The target is a DUF3224 domain-containing protein from Actinomycetota, and the sequence shown may be one domain of it. The binder is a nanobody, a single antibody domain whose three variable loops, CDR1, CDR2 and CDR3, do most of the touching. Each chain is numbered sequentially along the sequence shown here.

Target sequence: MPSLAKSSFTIDNRDNTPVEWNGGPMTRARWTKTFTGELTGTSVVELILLGPDGDGPAIYLGVERFDCELAGRKGGFLLIHSASMLGEAHEASWTIVPGSGTGELAGLSGRGEITPEHDLILHYDLEE

Starting binder sequence: EVQLVESGGGLVQAGGSLRLSCVASGITVGLLAMAWYRQPPGNERDWVATIYGTKLDYADSVKGRFTVSRDNAKNTLYLQMNSLEPEDTATYYCWDFFEQIWGQGTLVTVSS

Predicted complex (target, then binder):
């Protein structure tokens, strides 16, 4: 049974850089975040944001590194963001990278989601 | 700070019309991929319409009645709602794909 952790966050800094791309507007971004709630700590996410070119899709890709405390355990992990939108269809996933857990979070796995209230919910497992 | 603020909601009789606005501030990527959602009382948020690039897509339940448009000079997304039905009663939200952010919503009540 996966555990749940719900956390609020702020994006403290948005460093966005437009990038030349043949096939729609592209932005490289680095955002920093602070989390409060059941996960507390900070993160940095590196992002590629690709806007649509004509009828093509919009794309959001990221790798986010956490430095945090989760369920009383201190450490870090990586979260991969992958989202796309094309018309009514959109897909989004936030995945804890297996093997990325550090410190007391070694063995962490699972996934995330963003609520409409803009909270992060982690569905996670820790191997004993 | 990036914010989306919806307005234009209110009480309207069935068959009536409303125009909702979503004003975006602090957006650095532009109004390139945005959507309208609605949340009927006691239910989950449902997709209504999407604007991305030059394309518009609508949920089947609103096709022909609702129209999305945008004004890039004003950083504003619009939802024109015609032929409103009681089933359209909901809090309407705009959403930006790239910022992954929701507005606070505007309530639309359609009386029979």
């Amino acid at each position: 049974m996966p555990s749940l952790a719900k956390s609020s966050f702020t994006i403290d800094n948005r460093d966005n850089t437009p990038v030349e791309w043949n096939g729609g507007p592209m932005t490289r971004a680095r955002w920093t975040k602070t989390f409060t709630g059941e996960l507390t700590g900070t993160s940095v996410v590196e992002l590629i944001l690709l806007g649509p070119d004509g009828d093509g899709p919009a794309i959001y890709l990221g790798v986010e590194r956490f430095d945090c405390e989760l369920a009383g355990r201190k450490g870090g992990f990586l979260l991969i963001h992958s989202a796309s939108m094309l018309g009514e269809a959109h897909e989004a996933s936030w995945t804890i990278v297996p093997g990325s857990g550090t410190g007391e979070l070694a063995g962490l796995s699972g996934r995330g989601e963003i609520t409409p209230e803009h909270d992060l919910i982690l569905h996670y497992d820790l191997e004993e | 700070e990036v914010q989306l603020v919806e307005s234009g909601g209110g009480l309207v009789q069935a068959g009536g019309s409303l125009r909702l606005s979503c004003v975006a501030s602090g957006i650095t990527v532009g109004l390139l991929a945005m959507a309208w959602y609605r949340q009927p009382p006691g239910n989950e948020r449902d997709w209504v319409a999407t604007i991305y690039g030059t394309k518009l897509d609508y949920a089947d339940s609103v096709k022909g009645r609702f129209t999305v448009s945008r004004d890039n000079a004003k950083n504003t997304l619009y939802l024109q709602m015609n032929s409103l039905e009681p089933e359209d009663t909901a809090t309407y939200y705009c959403w930006d794909f790239f910022e992954q952010i929701w507005g606070q919503g505007t309530l639309v009540t359609v009386s029979s």

Where does the starting binder sit? In the model, CDR3 lies over target strands, with the binder's F97 against A58, I59, Y60, A83, S84 and M85, and its F98 against L49, L50, G51 and A58. The binder's E99 forms a salt bridge with the target's R14. CDR2 faces a loop-rich edge around the target's P52 and G87, while CDR1 reaches N16 and P25. The site is therefore largely nonpolar, with charged residues around it.

How far can the answers be trusted? Structures and outcomes alike are computed; no experiment has confirmed which way any edit shifts binding. Each variant is compared with the baseline, meaning the best design so far.

Rank L32R, an edit in CDR1, against the baseline: which is predicted to bind the target more strongly?

Result: The baseline is predicted to bind more strongly, so it stays. L32 rests against the target's P25, a small nonpolar contact. The variant's pose is too uncertain to say what R32 touches. A likely reason is that a charged side chain suits this nonpolar spot less well than leucine.

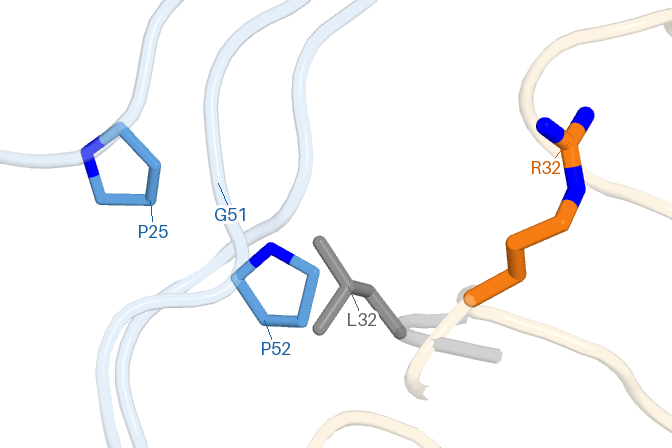
Close-up of L32R, with the old side chain in gray, the new one in orange and the target's P25, G51 and P52 in blue. Only one of the repeated predictions is pictured each time, with dashes for its possible hydrogen bonds; the text goes by what most predictions agree on, which may be fewer bonds.

Would W95R, in CDR3, leave the binder binding the target any differently from the baseline?

Result: Yes, more weakly, by prediction, and the baseline is kept. W95 lies against the target's M85, pairing a broad aromatic surface with a nonpolar side chain. Arginine is long enough to reach but carries a charge, which probably makes it a poorer partner for methionine. Its own contacts cannot be read reliably from the model.

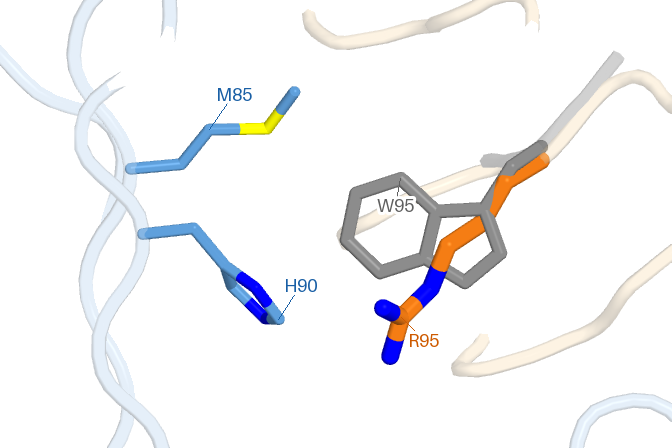
Close-up of W95R with the target's M85 and H90.

Would F97I, in CDR3, be a gain or a loss for predicted binding to the target?

Result: A loss, and a large one in the prediction; the baseline is unchanged. F97 is the most widely connected residue in the starting interface, touching A58, I59, Y60, A83, S84 and M85 of the target. Isoleucine is nonpolar too, but it is smaller and has no aromatic ring, so it probably fills the site less well. The model gives no dependable position for it.

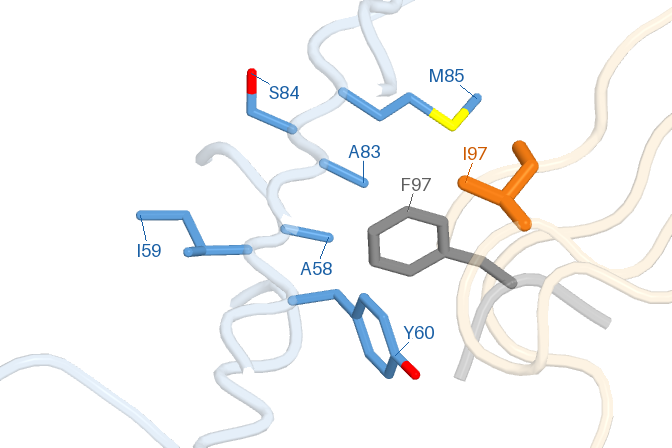
Close-up of F97I with the target's A58, I59, Y60, A83, S84 and M85.

How does F97Y, which keeps an aromatic ring at the same position, alter the way the binder is predicted to recognise the target?

Result: Predicted recognition worsens, and the baseline carries forward. Tyrosine is phenylalanine plus a hydroxyl group. F97's surroundings on the target are mostly nonpolar, so the added polar group may be unwelcome there. That is only an inference, because the variant's pose is not settled enough to show where the hydroxyl goes.

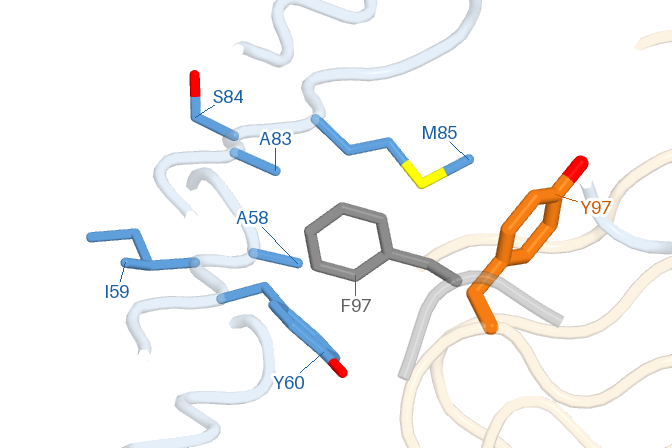
Close-up of F97Y with the target's A58, I59, Y60, A83, S84 and M85.

Describe the change in predicted affinity resulting from F97L, another edit to this CDR3 residue.

Result: Predicted affinity falls, and the baseline remains in place. Leucine keeps the nonpolar character of F97 but gives up the flat ring that lies among A58, I59, Y60, A83, S84 and M85 of the target. Loss of that aromatic surface is a plausible cause, though the contacts of L97 itself remain unclear.

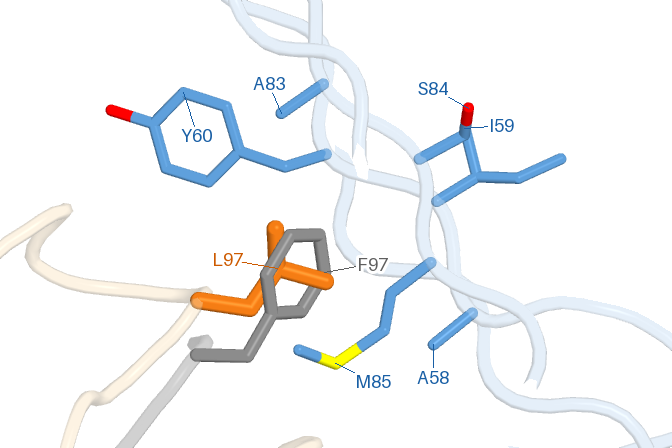
Close-up of F97L with the target's A58, I59, Y60, A83, S84 and M85.

Rank D57N, in CDR2, against the baseline: which is predicted to bind the target more strongly?

Result: Neither; the two look equivalent in the prediction, and the baseline is retained. D57 touches the target's G87, whereas N57 makes only slight contact with G87 and E88. Nearby, the binder's Y52 exchanges a hydrogen bond to the backbone of G87 for one to the backbone of G56. The negative charge at position 57 therefore seems to matter little, perhaps because its neighbour G87 has no charge to answer it.

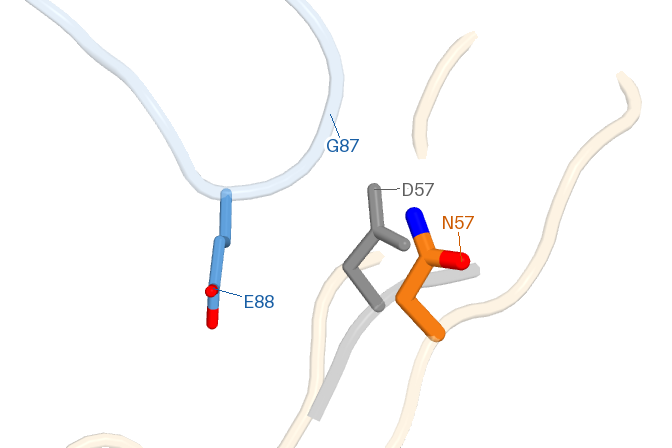
Close-up of D57N with the target's G87 and E88.

Would L32E and F98P together, one edit in CDR1 and one in CDR3, leave the binder binding the target any differently from the baseline?

Result: Yes, far more weakly, by prediction, so the baseline holds. L32 meets the target's P25, and F98 covers L49, L50, G51 and A58. The variant brings a charge to the first place and removes an aromatic ring from the second, and either could hurt. The pair was not separated here, so the blame cannot be divided, and neither new side chain has a trustworthy position.

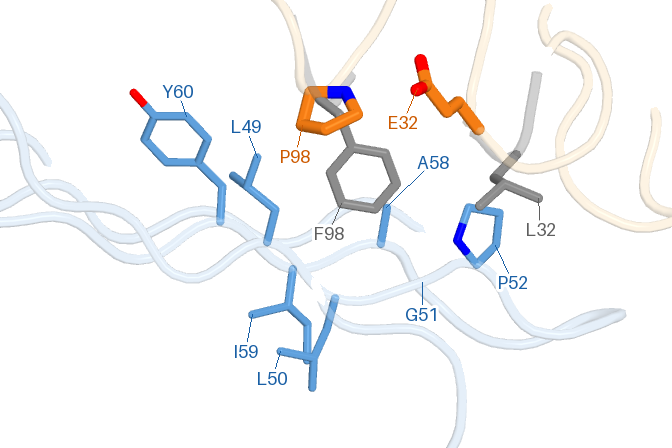
Close-up of L32E and F98P with the target's L49, L50, G51, P52, A58, I59 and Y60.

Would Y52F in CDR2 and E99D in CDR3, made together, be a gain or a loss for predicted binding to the target?

Result: Neither one; the prediction is about level, and the baseline stands. F52 loses the tyrosine's hydrogen bond to the backbone of G87 but touches more of the target, from P52 and G56 through to L86 and G87. D99 keeps the salt bridge with R14 but loses contact with W31. Gains and losses may roughly cancel, though the pair hides what each edit does alone.

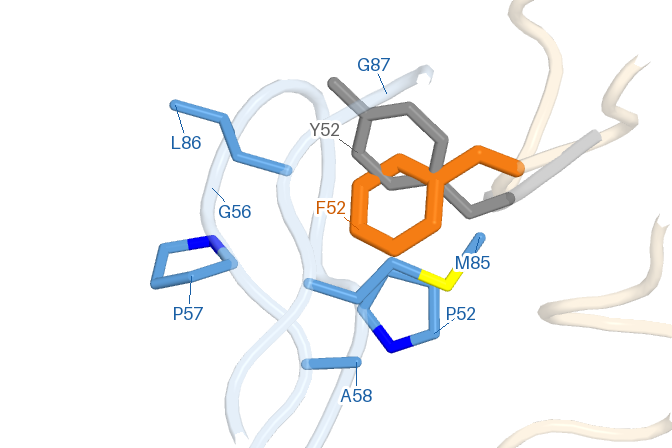
Close-up of Y52F with the target's P52, G56, P57, A58, M85, L86 and G87.

How does A33I, in CDR1, alter the way the binder is predicted to recognise the target?

Result: Predicted recognition worsens, and the baseline is not replaced. A33 is small and only brushes the target's A58 and M85. Isoleucine is just as nonpolar but considerably bulkier, so crowding is a reasonable guess. The model does not place I33 firmly enough to test it.

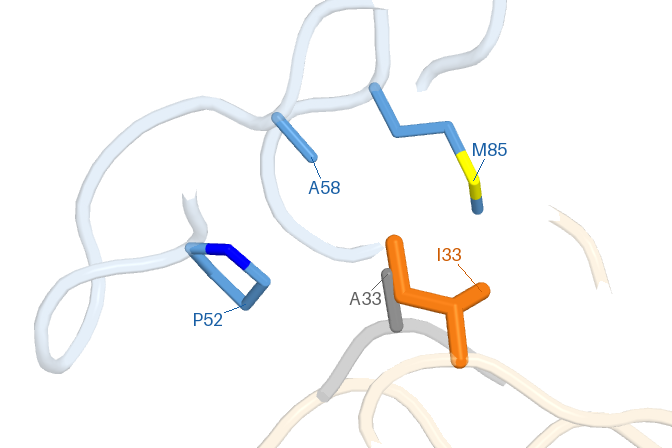
Close-up of A33I with the target's P52, A58 and M85.

Describe the change in predicted affinity resulting from Y52D in CDR2 and E99R in CDR3, made together.

Result: Predicted affinity falls, leaving the baseline as it was. Y52 touches the target's P52, L86 and G87 and hydrogen-bonds to the backbone of G87, while E99 pairs with R14. Putting arginine at position 99 sets positive charge near positive charge, a likely source of trouble. The share due to D52 is unknown, and the variant's contacts are not reliably modelled.

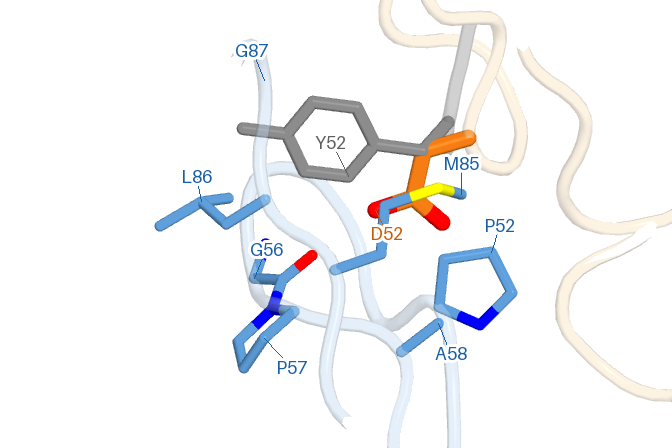
Close-up of Y52D with the target's P52, G56, P57, A58, M85, L86 and G87.

Rank K55E, in CDR2, against the baseline: which is predicted to bind the target more strongly?

Result: The baseline is predicted to be the stronger binder and is kept. The binder's K55 lies at the fringe of the interface, just reaching the target's D55, its opposite in charge. Glutamate would bring a negative charge towards that negative residue, so repulsion is the likely problem, although E55 has no well-defined place in the model.

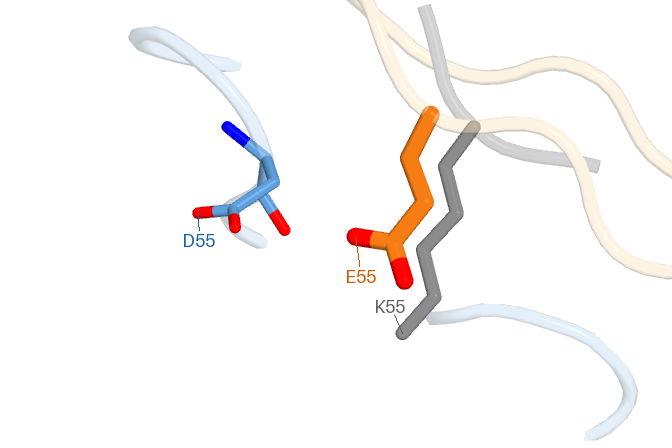
Close-up of K55E with the target's D55.

Would V29S and L31V, two CDR1 edits made together, leave the binder binding the target any differently from the baseline?

Result: Yes, more strongly, by prediction, and this variant becomes the new baseline. V29 has only slight contact with T27 and L49, and S29 has no lasting one. L31 touches nothing consistently, whereas V31 settles against the target's P25 and G51. That new nonpolar contact may help, but the two edits arrive together and the credit cannot yet be assigned.

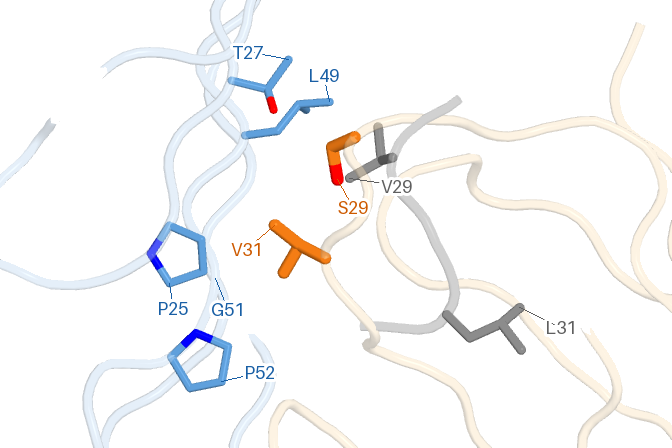
Close-up of V29S and L31V, the old binder laid onto the new pose, with the target's P25, T27, L49, G51 and P52.

Would F97V, in CDR3, be a gain or a loss for predicted binding to the target?

Result: A loss, again a large one in the prediction, so the new baseline stays. In this baseline F97 touches H90 as well as A58, I59, Y60, A83, S84 and M85 of the target. Valine is much smaller and has no ring, so it probably leaves much of that surface uncovered. Its exact placement is uncertain.

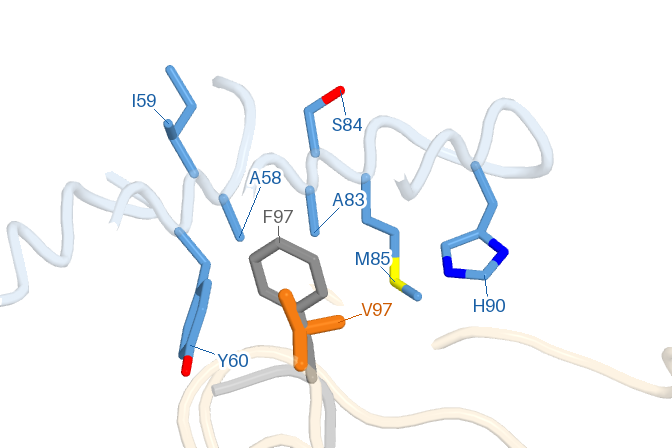
Close-up of F97V with the target's A58, I59, Y60, A83, S84, M85 and H90.

How does V31S, in CDR1, alter the way the binder is predicted to recognise the target?

Result: Predicted recognition worsens, and the baseline keeps V31. Valine's contacts with the target's P25 and G51 disappear, and S31 finds no steady partner. Serine is smaller and polar, so it probably suits this nonpolar contact less well. This isolates position 31 and suggests that V31 matters to the baseline, though it leaves the value of S29 open.

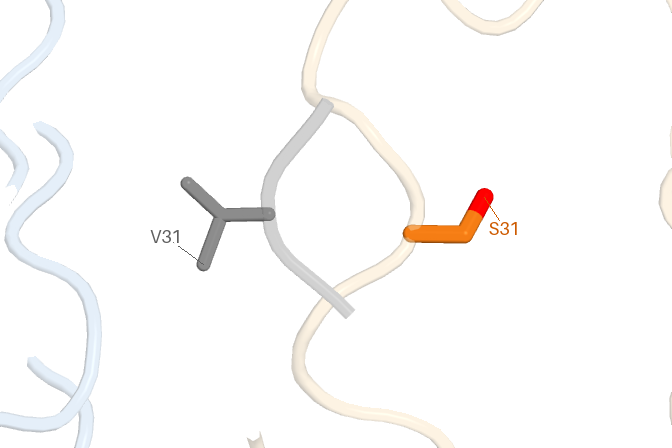
Close-up of V31S, the old binder laid onto the new pose, with no target residue near enough to be drawn.

Describe the change in predicted affinity resulting from Q100N, in CDR3.

Result: Predicted affinity rises, and the variant becomes the baseline. Q100 lies against the target's Y60; the shorter N100 gives that up for faint contact with W94, I114 and H118. Meanwhile the binder's F98 gains contact with Y60, and T28 regains a hydrogen bond to N16. The smaller side chain may let its neighbours settle better, but the contacts do not fully explain the gain.

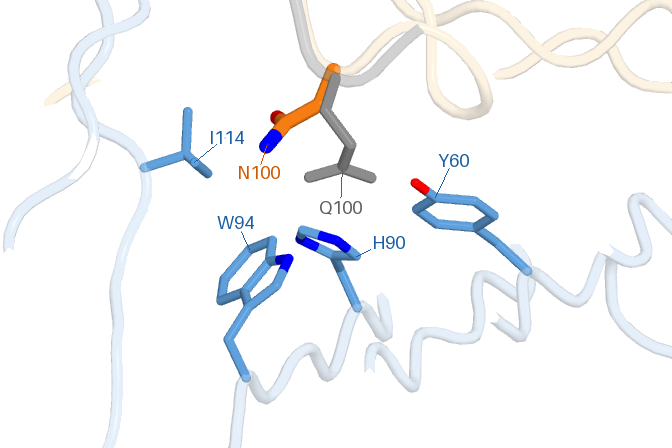
Close-up of Q100N with the target's Y60, H90, W94 and I114.

Rank Y52R, in CDR2, against the baseline: which is predicted to bind the target more strongly?

Result: The variant is predicted to be stronger and becomes the baseline. Y52 touches the target's P52 and L86 and hydrogen-bonds to the backbone of G87. R52 keeps both of those neighbours, adds M85, and hydrogen-bonds to the backbone of D55 and G56 instead. A long side chain with several hydrogen-bonding groups probably suits this loop, and its positive charge may also favour the area around D55.

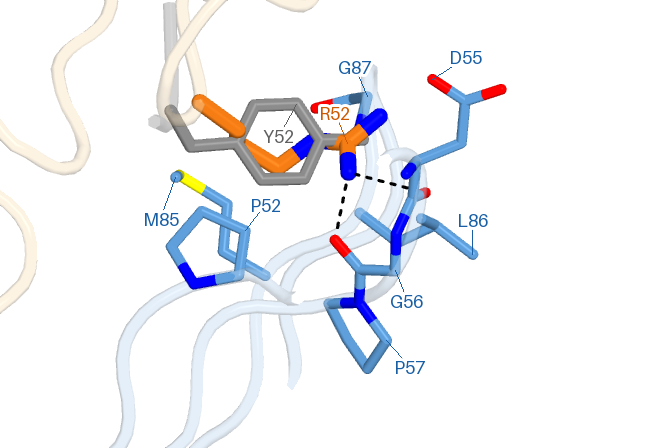
Close-up of Y52R with the target's P52, D55, G56, P57, M85, L86 and G87.

Would E99R, in CDR3 and this time on its own, leave the binder binding the target any differently from the baseline?

Result: Yes, far more weakly, by prediction, and the baseline is unchanged. E99 forms a salt bridge with the target's R14, lies against W31 and makes a hydrogen bond to H118 through its own backbone. R99 merely grazes R14. Replacing an attraction between opposite charges with two like charges is the probable cause.

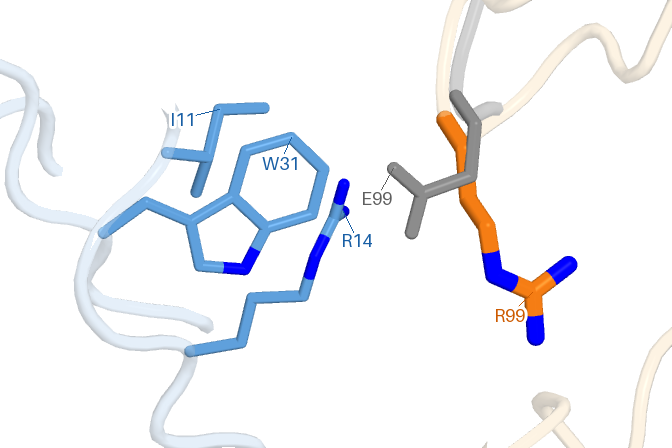
Close-up of E99R with the target's I11, R14 and W31.

Would R52K, in CDR2, be a gain or a loss for predicted binding to the target?

Result: Neither one; the prediction puts the two about level, and the baseline keeps R52. Lysine hydrogen-bonds to the backbone of the target's P52, G54 and G56 and touches P57 and A58, while arginine's contacts with M85 and L86 are lost. Both side chains are long and positively charged, which may be why either serves here.

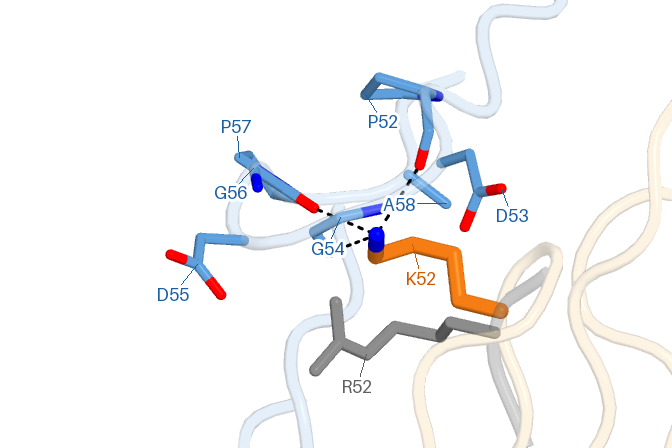
Close-up of R52K with the target's P52, D53, G54, D55, G56, P57 and A58.

Which design is the overall best? It is the baseline carrying V29S, L31V, Q100N and Y52R, predicted to bind far more strongly than the starting binder.

Final binder sequence: EVQLVESGGGLVQAGGSLRLSCVASGITSGVLAMAWYRQPPGNERDWVATIRGTKLDYADSVKGRFTVSRDNAKNTLYLQMNSLEPEDTATYYCWDFFENIWGQGTLVTVSS

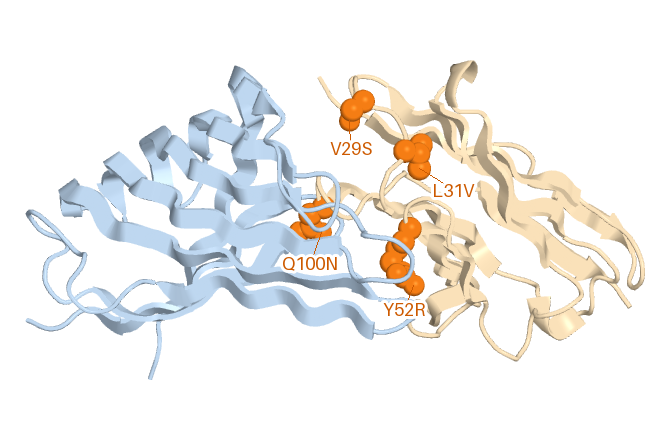
The whole final complex, with the target in pale blue, the binder in pale orange and the side chains that differ from the start shown as orange spheres.

What does this target want from a binder? The predictions favor an aromatic, nonpolar core in CDR3. Position 97 calls for phenylalanine: isoleucine, leucine, valine and even tyrosine all do worse there. W95, beside the target's M85 and H90, should not become arginine. F98 covers L49, L50, A58 and Y60 and looks worth keeping, though its only replacement, proline, was tried together with another edit.

Where does charge belong? Position 99 needs an acid to face the target's R14. Arginine there is strongly disfavored, while aspartate looks tolerable on the evidence of one paired variant. At position 52, a long, positively charged side chain that can hydrogen-bond to the loop backbone is favored, with arginine and lysine about equal. K55 should stay positive near the target's D55, whereas the charge at position 57 appears to matter little.

What about the smaller contacts? CDR1 favors valine over serine at position 31, a small residue at 33, and no arginine at 32. Asparagine is preferred to glutamine at 100, for reasons that remain partly unclear. The things to avoid are bulk at position 33, lost aromatic surface at 97, and charges that oppose their neighbours on the target.